Biochemist: One arginine on a target helix touches both chains of our antibody Fv. The target is a lambda repressor-like DNA-binding domain from Desulfitobacterium hafniense.

Target sequence: MSMERKIKTAAEYAEKSQAQLARDIDMTPSNFNQKLKRGTFTEEEFADMAKAMGAEFICKFRFPDGTEI

Starting binder: VH: QVQLKQSGPGLVAPSQSLSITCTVSGFPLSSLVVSWVRQPPGKGLEWLGVIEIDGSTRYNSALKSRLTISKDNSKSQVFLKMNSLQSEDTARYYCASMDDELNIYAYWGQGTSVTVSA VL: DVLMTQSPLSLPVSLGDQASISCRSSQSLLAYNGNNYLEWYLQKPGQSPKLLIYKASNRYSGVPNRFSGSGSGTDFTLKISRVEAEDLGVYYCFQSTRLPNTFGGGTKLEIK

Predicted structure:
Amino acid sequence: MSMERKIKTAAEYAEKSQAQLARDIDMTPSNFNQKLKRGTFTEEEFADMAKAMGAEFICKFRFPDGTEI
Amino acid sequence: QVQLKQSGPGLVAPSQSLSITCTVSGFPLSSLVVSWVRQPPGKGLEWLGVIEIDGSTRYNSALKSRLTISKDNSKSQVFLKMNSLQSEDTARYYCASMDDELNIYAYWGQGTSVTVSA
Amino acid sequence: DVLMTQSPLSLPVSLGDQASISCRSSQSLLAYNGNNYLEWYLQKPGQSPKLLIYKASNRYSGVPNRFSGSGSGTDFTLKISRVEAEDLGVYYCFQSTRLPNTFGGGTKLEIK
């Protein structure tokens, strides 16, 4: 699942539109849409987005031996 | 300044479909968020749904099965279609768009009065 | 759904009076960024709603300073310091913190 689709699905689950989520992280709807399509959100923006939705953003590197960082 | 101008039928037979067009000027529709709202005679306002900048839609769950919101950016037009109309769908229907800088619904169409009767 | 309850339903006034309108939400409208996404609209007879106040307390462009909004969380108030004839109509509060977006039931400001 693409990051764009993950963000849209998370927003739907949190009962927010994309415009409302953008506003919650102090971003215009048009700027949010551009970043959504280009895949240019920063880790900080993902974390803010998650908190705005009442969620937590988690990212990890998983190595072949099962280690996660 | 963003302006919204509505067109569509005034009288609709029961069980038929409603189609309303909202034509946007003064700002590119490809950069606007638009919602639809209705108001039955003498009653309050009810939010129906939204179309996002990318064309994604969200609907009021009570009406979701009968509603379709779509748009044509090249014509600067947003469309509301509602199927299987009944008398309780009699209302004035509005389109409203967000101010992109303020992130709030600041611009409203003039409204389209729809009466559902035989 | 977020239920928006307005009071009073009807508010008779004389011109020049102060008016106060209450809006209460069933859930907090306070977003992560500290804003309350609560708007006030005025709808005059035969017209579309017009934005007065956004984010609970900010006057929209062109709105006279006799209009003020206040409140946070679940309790919000619109005040008109001196009512003028052009202020008559129905006032609606509106929340956009959660979908479906919802309106209050309206408060009709009318002459005694």
């Amino acid at each position: 699942m693409s990051m764009e689709r993950k963000i849209k699905t998370a927003a739907e689950y949190a009962e927010k539109s994309q415009a409302q989520l953008a506003r919650d992280i102090d971003m215009t709807p048009s700027n949010f849409n551009q970043k959504l399509k280009r895949g240019t959100f920063t880790e900080e923006e993902f974390a803010d987005m998650a908190k705005a939705m009442g969620a937590e953003f988690i990212c990890k590197f998983r190595f072949p031996d099962g280690t996660e960082i | 300044q963003v302006q919204l101008k509505q067109s569509g039928p005034g009288l609709v037979a029961p069980s038929q479909s409603l189609s309303i067009t909202c034509t946007v000027s003064g700002f590119p529709l490809s950069s606007l968020v638009v919602s639809w709202v209705r108001q039955p005679p003498g009653k309050g306002l009810e939010w129906l749904g939204v179309i996002e900048i990318d064309g994604s839609t969200r609907y009021n769950s009570a009406l979701k099965s009968r509603l379709t919101i779509s748009k044509d950016n090249s014509k600067s037009q947003v469309f509301l279609k509602m199927n299987s109309l009944q008398s309780e769908d009699t209302a004035r229907y509005y389109c409203a768009s967000m101010d992109d800088e303020l992130n709030i619904y600041a611009y409203w169409g003039q409204g389209t009065s729809v009466t559902v009767s035989a | 759904d977020v239920l928006m309850t307005q009071s009073p339903l009807s508010l008779p006034v004389s011109l020049g009076d102060q008016a106060s309108i209450s809006c209460r939400s069933s859930q907090s409208l306070l977003a992560y960024n500290g804003n309350n996404y609560l708007e006030w609209y005025l709808q005059k007879p035969g017209q579309s709603p017009k934005l007065l106040i956004y984010k609970a307390s900010n006057r929209y462009s062109g709105v006279p300073n006799r209009f003020s909004g206040s409140g946070s969380g679940t309790d919000f108030t619109l005040k008109i310091s001196r009512v003028e004839a052009e202020d008559l109509g129905v006032y609606y509060c509106f929340q956009s913190t959660r979908l479906p977006n919802t309106f209050g039931g309206g408060t009709k400001l009318e002459i005694k």

Structural biologist: The structures and binding changes are all computed from predicted interfaces, not measured. Numbering is sequential along each chain. Binder residues carry VH or VL, and the rest are the target's.

Biochemist: Is leucine in place of VH Ile53 an upgrade over the start?

Structural biologist: No, it's a predicted sideways move, so isoleucine stays. Either isomer rests against Pro29, Ser30 and Asn33 from CDR-H2, suggesting that similar hydrophobic bulk serves equally well.

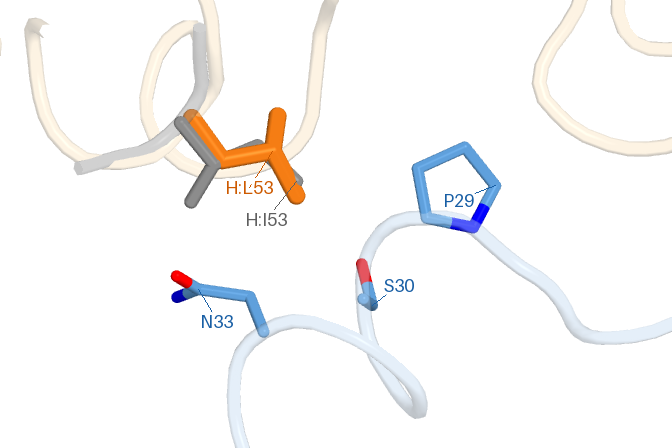
Leucine in place of VH Ile53 near Pro29, Ser30 and Asn33, with the old side chain gray, the new orange and target residues blue. The close-ups each come from a single predicted structure, whose polar contacts are dashed; the text counts only contacts that most of the models share.

Biochemist: Would lysine in place of VL Arg98 tighten or loosen the grip?

Structural biologist: Tighten it, in the model, making this the running best. The CDR-L3 arginine bonds to the Ala14 backbone and forms a salt bridge with Glu15, whereas lysine only grazes them. VL Asn101 gains a hydrogen bond to Gln20, but the contacts don't clearly explain the improvement.

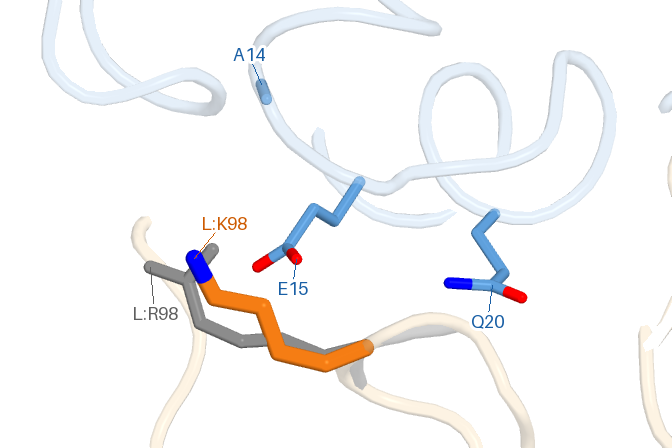
Lysine in place of VL Arg98, with Ala14, Glu15 and Gln20.

Biochemist: How should we rank a variant with leucine in place of VH Asp54, tyrosine in place of VH Arg58 and glutamate in place of VL Asn33?

Structural biologist: Far below the running best in predicted binding. Leucine gives up salt bridges to Lys8 and Lys37, tyrosine trades a Lys16 backbone bond for one to Gln18, and glutamate brings negative charge close to Asp24. Poorer charge matching is plausible, though no replacement is isolated.

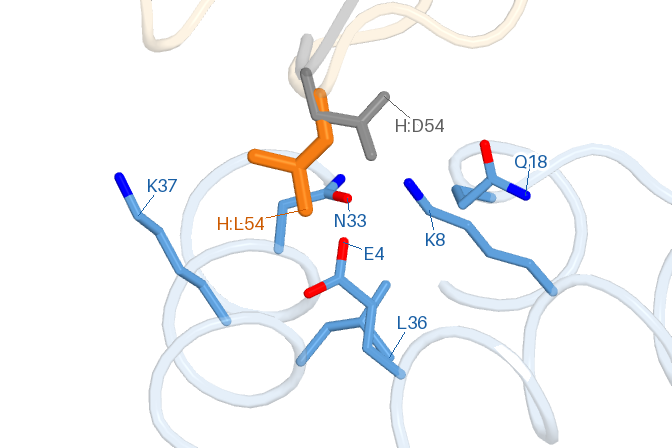
Leucine in place of VH Asp54, with Lys8, Asn33, Leu36 and Lys37.

Biochemist: Is lysine in place of VH Arg58 better, worse or the same?

Structural biologist: Worse, by prediction. Both contact Glu12 from CDR-H2, but lysine loses the hydrogen bond to the Lys16 backbone. Arginine's reach and bonding geometry seem to matter beyond its charge.

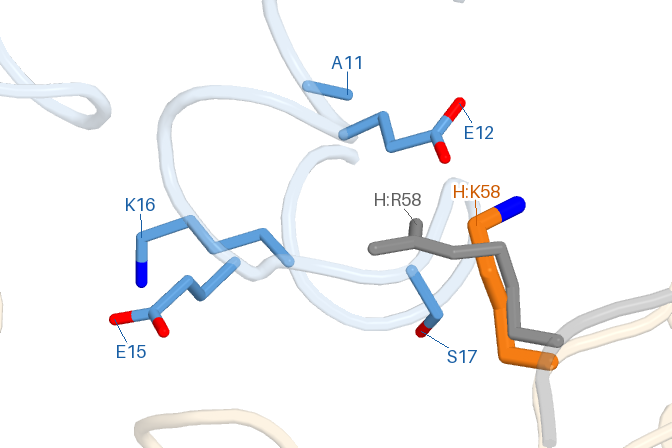
Lysine in place of VH Arg58, with Glu12 and Lys16.

Biochemist: How does arginine in place of VL Leu99 alter recognition?

Structural biologist: Predicted recognition worsens greatly. This CDR-L3 leucine lies against the Glu15 to Ser17 loop and Gln20, pairing its backbone with that of Glu15. Arginine cannot be placed reliably, so its contacts are unknown.

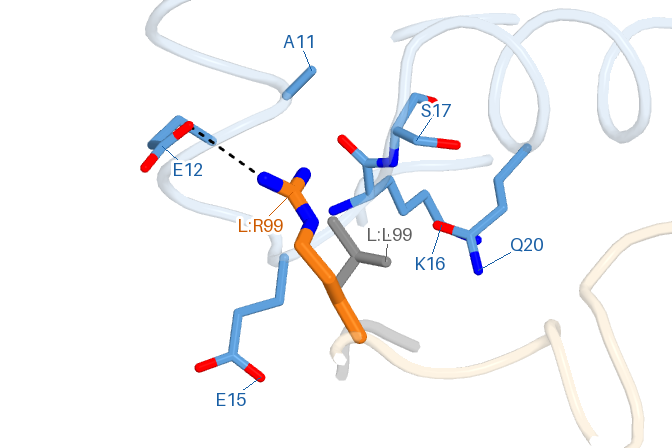
Arginine in place of VL Leu99, with Glu15, Lys16, Ser17 and Gln20.

Biochemist: Is glutamate in place of VL Leu99 an upgrade?

Structural biologist: No, it's a large predicted downgrade, again with an uncertain structure. Since both charges fare badly, this spot probably prefers leucine's nonpolar packing.

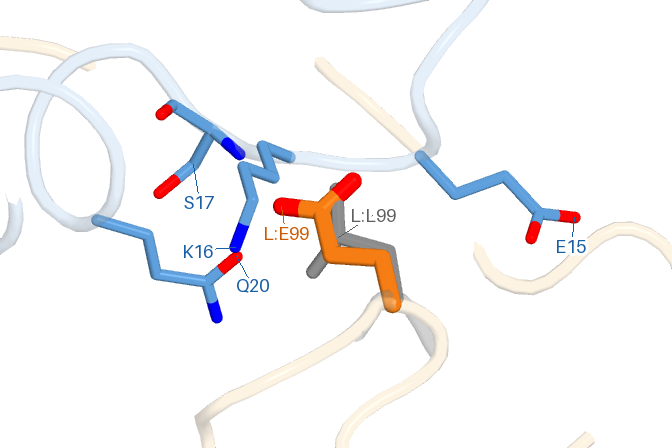
Glutamate in place of VL Leu99, with Glu15, Lys16, Ser17 and Gln20.

Biochemist: Would leucine in place of VL Asn101 tighten or loosen the grip?

Structural biologist: Likely neither, the model says, so asparagine stays. Leucine only brushes Gln20, losing the hydrogen bond there, as does the VL Thr97 backbone. Those CDR-L3 bonds appear dispensable.

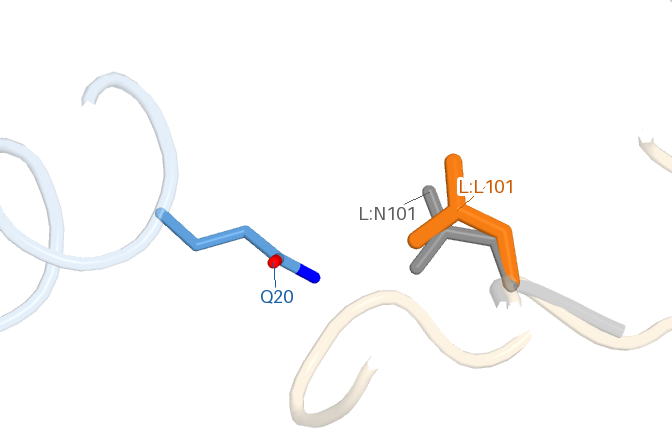
Leucine in place of VL Asn101, with Gln20.

Biochemist: Where does a variant rank with threonine in place of VH Ser31, glutamate in place of VH Ile53 and threonine in place of VH Ser56?

Structural biologist: Below the running best, as computed. VH Thr31 skims Ser30 as serine does, glutamate adds hydrogen bonds to Ser30, and VH Thr56 bonds to Lys8 and Gln18. Elsewhere, contacts with Pro29, Asp24 and Gln20 drop away. The new bonds may not repay those losses and the cost of shedding water.

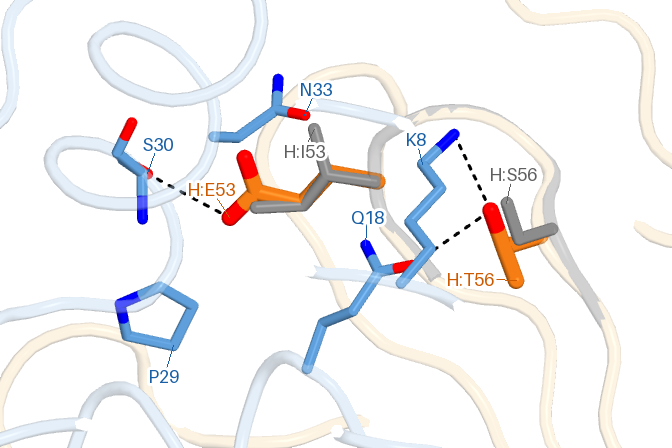
Glutamate in place of VH Ile53 and threonine in place of VH Ser56, with Lys8, Gln18 and Ser30.

Biochemist: Take threonine in place of VH Ile53, arginine in place of VH Ser56 and phenylalanine in place of VL Tyr32. Better, worse or the same?

Structural biologist: Worse in predicted binding. Arginine gains a salt bridge to Glu12, but the smaller threonine reaches only Pro29. Phenylalanine keeps tyrosine's packing against Asp48, Lys51 and Ala52 without the hydrogen bond to Asp48. The blame can't be apportioned.

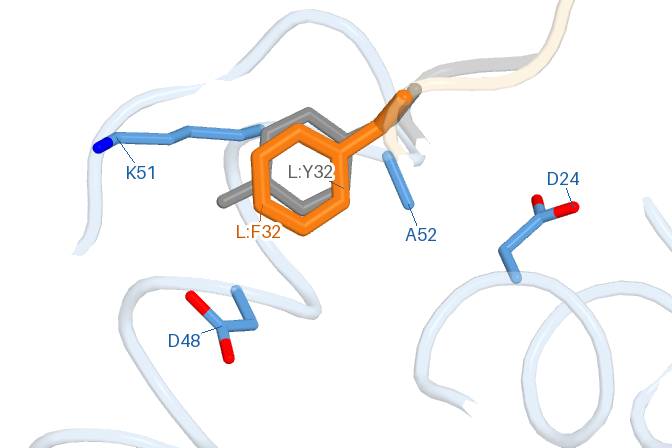
Phenylalanine in place of VL Tyr32, with Asp48, Lys51 and Ala52.

Biochemist: How does recognition change with lysine in place of VH Arg58, phenylalanine in place of VH Asn103 and glutamate in place of VL Tyr32?

Structural biologist: It worsens in the model. Lysine, already unfavorable alone, makes no lasting contact. Phenylalanine spreads onto Met27 and Thr28 but loses asparagine's bond to the Ala19 backbone, and glutamate lets go of Asp48.

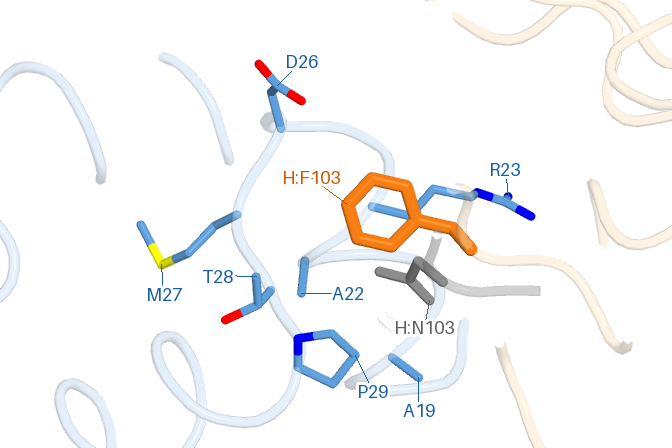
Phenylalanine in place of VH Asn103, with Ala19, Arg23, Met27, Thr28 and Pro29.

Biochemist: Are histidine in place of VH Ser31, isoleucine in place of VH Met98 and alanine in place of VH Glu101 together an upgrade?

Structural biologist: Yes, a predicted upgrade, and all join the running best. Histidine in CDR-H1 still just grazes Ser30. In CDR-H3, isoleucine leaves Ala19 and brushes Pro29, while alanine drops a faint Thr28 contact. Any benefit may be indirect, since VH Ser56 now bonds to Lys8, VH Arg58 bonds to the Glu12 backbone, and VH Asp100 meets Thr28.

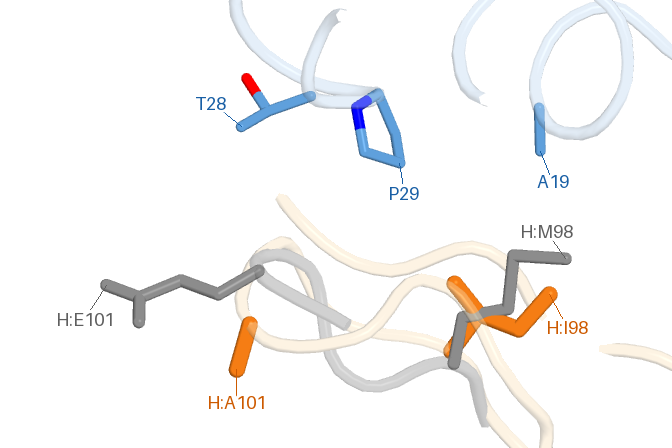
Isoleucine in place of VH Met98 and alanine in place of VH Glu101, with Ala19, Thr28 and Pro29.

Biochemist: Would serine in place of VH Asp54 tighten or loosen the grip?

Structural biologist: Loosen it, by prediction. Serine bonds to Gln18 but forfeits the salt bridges to Lys8 and Lys37. A carboxylate seems worthwhile here despite nearby Glu4.

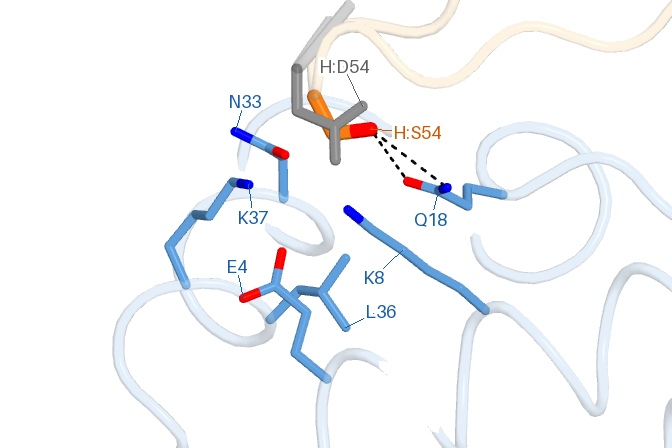
Serine in place of VH Asp54, with Glu4, Lys8, Gln18 and Lys37.

Biochemist: How should proline in place of VH Ser56 be ranked?

Structural biologist: Far below the running best in modelled binding. Serine's hydrogen bonds to Lys8 and Gln18 vanish, and proline's ring may also strain the CDR-H2 backbone.

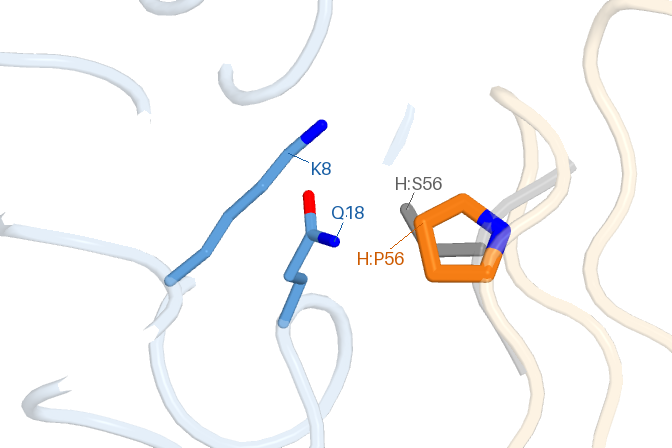
Proline in place of VH Ser56, with Lys8 and Gln18.

Biochemist: Consider serine in place of VH His31, methionine in place of VH Ile98 and arginine in place of VL Lys98. Better, worse or the same?

Structural biologist: Far worse, as computed. Methionine regains Ala19, and arginine swaps the Ala14 backbone bond that lysine now makes for a Glu15 salt bridge. VH Asp100 loses packing against Thr28 and Ser30. Only VH Ala101 still differs from the start, so it apparently cannot sustain the gains alone.

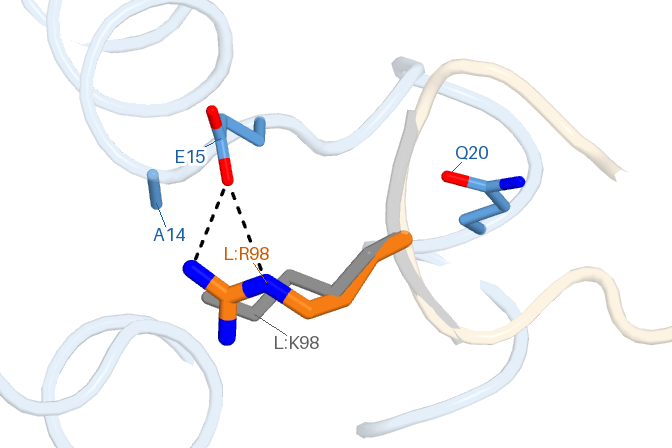
Arginine in place of VL Lys98, with Ala14, Glu15 and Gln20.

Biochemist: How does asparagine in place of VL Ala31 alter recognition?

Structural biologist: Predicted recognition improves, and this becomes the running best. Alanine hardly reaches Asp24 from CDR-L1, whereas asparagine rests against it and bonds to its backbone. VL Tyr37 also gains contact there. These gains presumably outweigh the contacts that VL Asn33 and VH Arg58 lose.

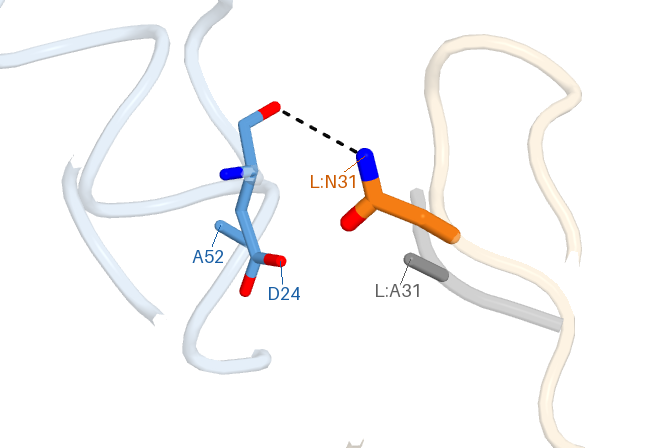
Asparagine in place of VL Ala31, with Asp24 and Ala52.

Biochemist: Is it an upgrade to put arginine in place of VL Tyr32, tyrosine in place of VL Asn35 and tyrosine in place of VL Asn101?

Structural biologist: No, it's a predicted downgrade. Arginine keeps only Ala52 of the helical patch the ring covers. VL Tyr35 loses a marginal Asp26 contact, while VL Tyr101 bonds to Ser17 and leans on Gln20. VH Asp54 also loses its Lys37 salt bridge, so several causes are possible.

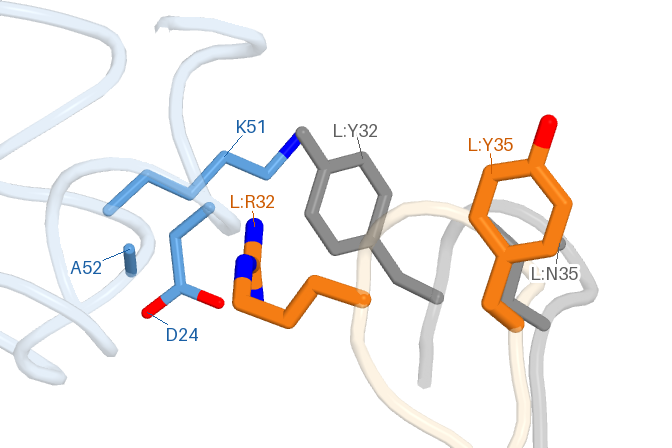
Arginine in place of VL Tyr32 and tyrosine in place of VL Asn35 near Asp24, Lys51 and Ala52, with the old binder laid onto the new pose.

Biochemist: Would isoleucine in place of VH Asn103 tighten or loosen the grip?

Structural biologist: Loosen it, the model predicts. This CDR-H3 position still lies against Arg23 and Pro29, but the Ala19 backbone bond disappears, as with phenylalanine. The polar amide probably matters.

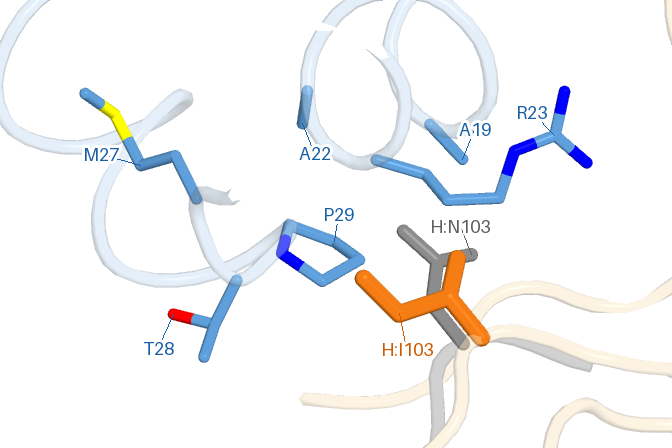
Isoleucine in place of VH Asn103, with Ala19, Arg23 and Pro29.

Biochemist: Which design is best overall?

Structural biologist: The one carrying VH His31, VH Ile98, VH Ala101, VL Asn31 and VL Lys98. It is predicted to bind far better than the start, with a confidently modelled interface.

Final binder: VH: QVQLKQSGPGLVAPSQSLSITCTVSGFPLSHLVVSWVRQPPGKGLEWLGVIEIDGSTRYNSALKSRLTISKDNSKSQVFLKMNSLQSEDTARYYCASIDDALNIYAYWGQGTSVTVSA VL: DVLMTQSPLSLPVSLGDQASISCRSSQSLLNYNGNNYLEWYLQKPGQSPKLLIYKASNRYSGVPNRFSGSGSGTDFTLKISRVEAEDLGVYYCFQSTKLPNTFGGGTKLEIK

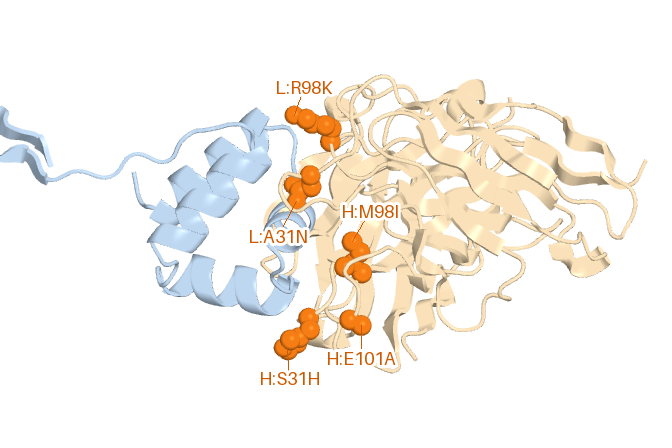
The final complex, with the target pale blue, the binder pale orange and side chains that differ from the start as orange spheres.

Biochemist: What does this target want from a binder?

Structural biologist: The predictions favor hydrogen bonds to its backbone: from VH Arg58 to Lys16, VH Asn103 to Ala19 and VL Asn31 to Asp24. They also favor acidic VH Asp54 between Lys8 and Lys37, small polar VH Ser56, and nonpolar VL Leu99 against the Glu15 loop. Lysine beats arginine at VL 98, either isoleucine or leucine suits VH 53, and VH His31, VH Ile98 and VH Ala101 are supported as a group.

Aromatic VL Tyr32 looks useful, though the evidence comes from combined replacements. VH Glu52, VH Asp100 and the residues clasping Arg23, VL Tyr37 and VL Ser96, also carry the interface but go untested.

The predictions argue against charge at VL 99, proline at VH 56, lysine at VH 58, hydrophobic replacements at VH 103 and removing the carboxylate at VH 54.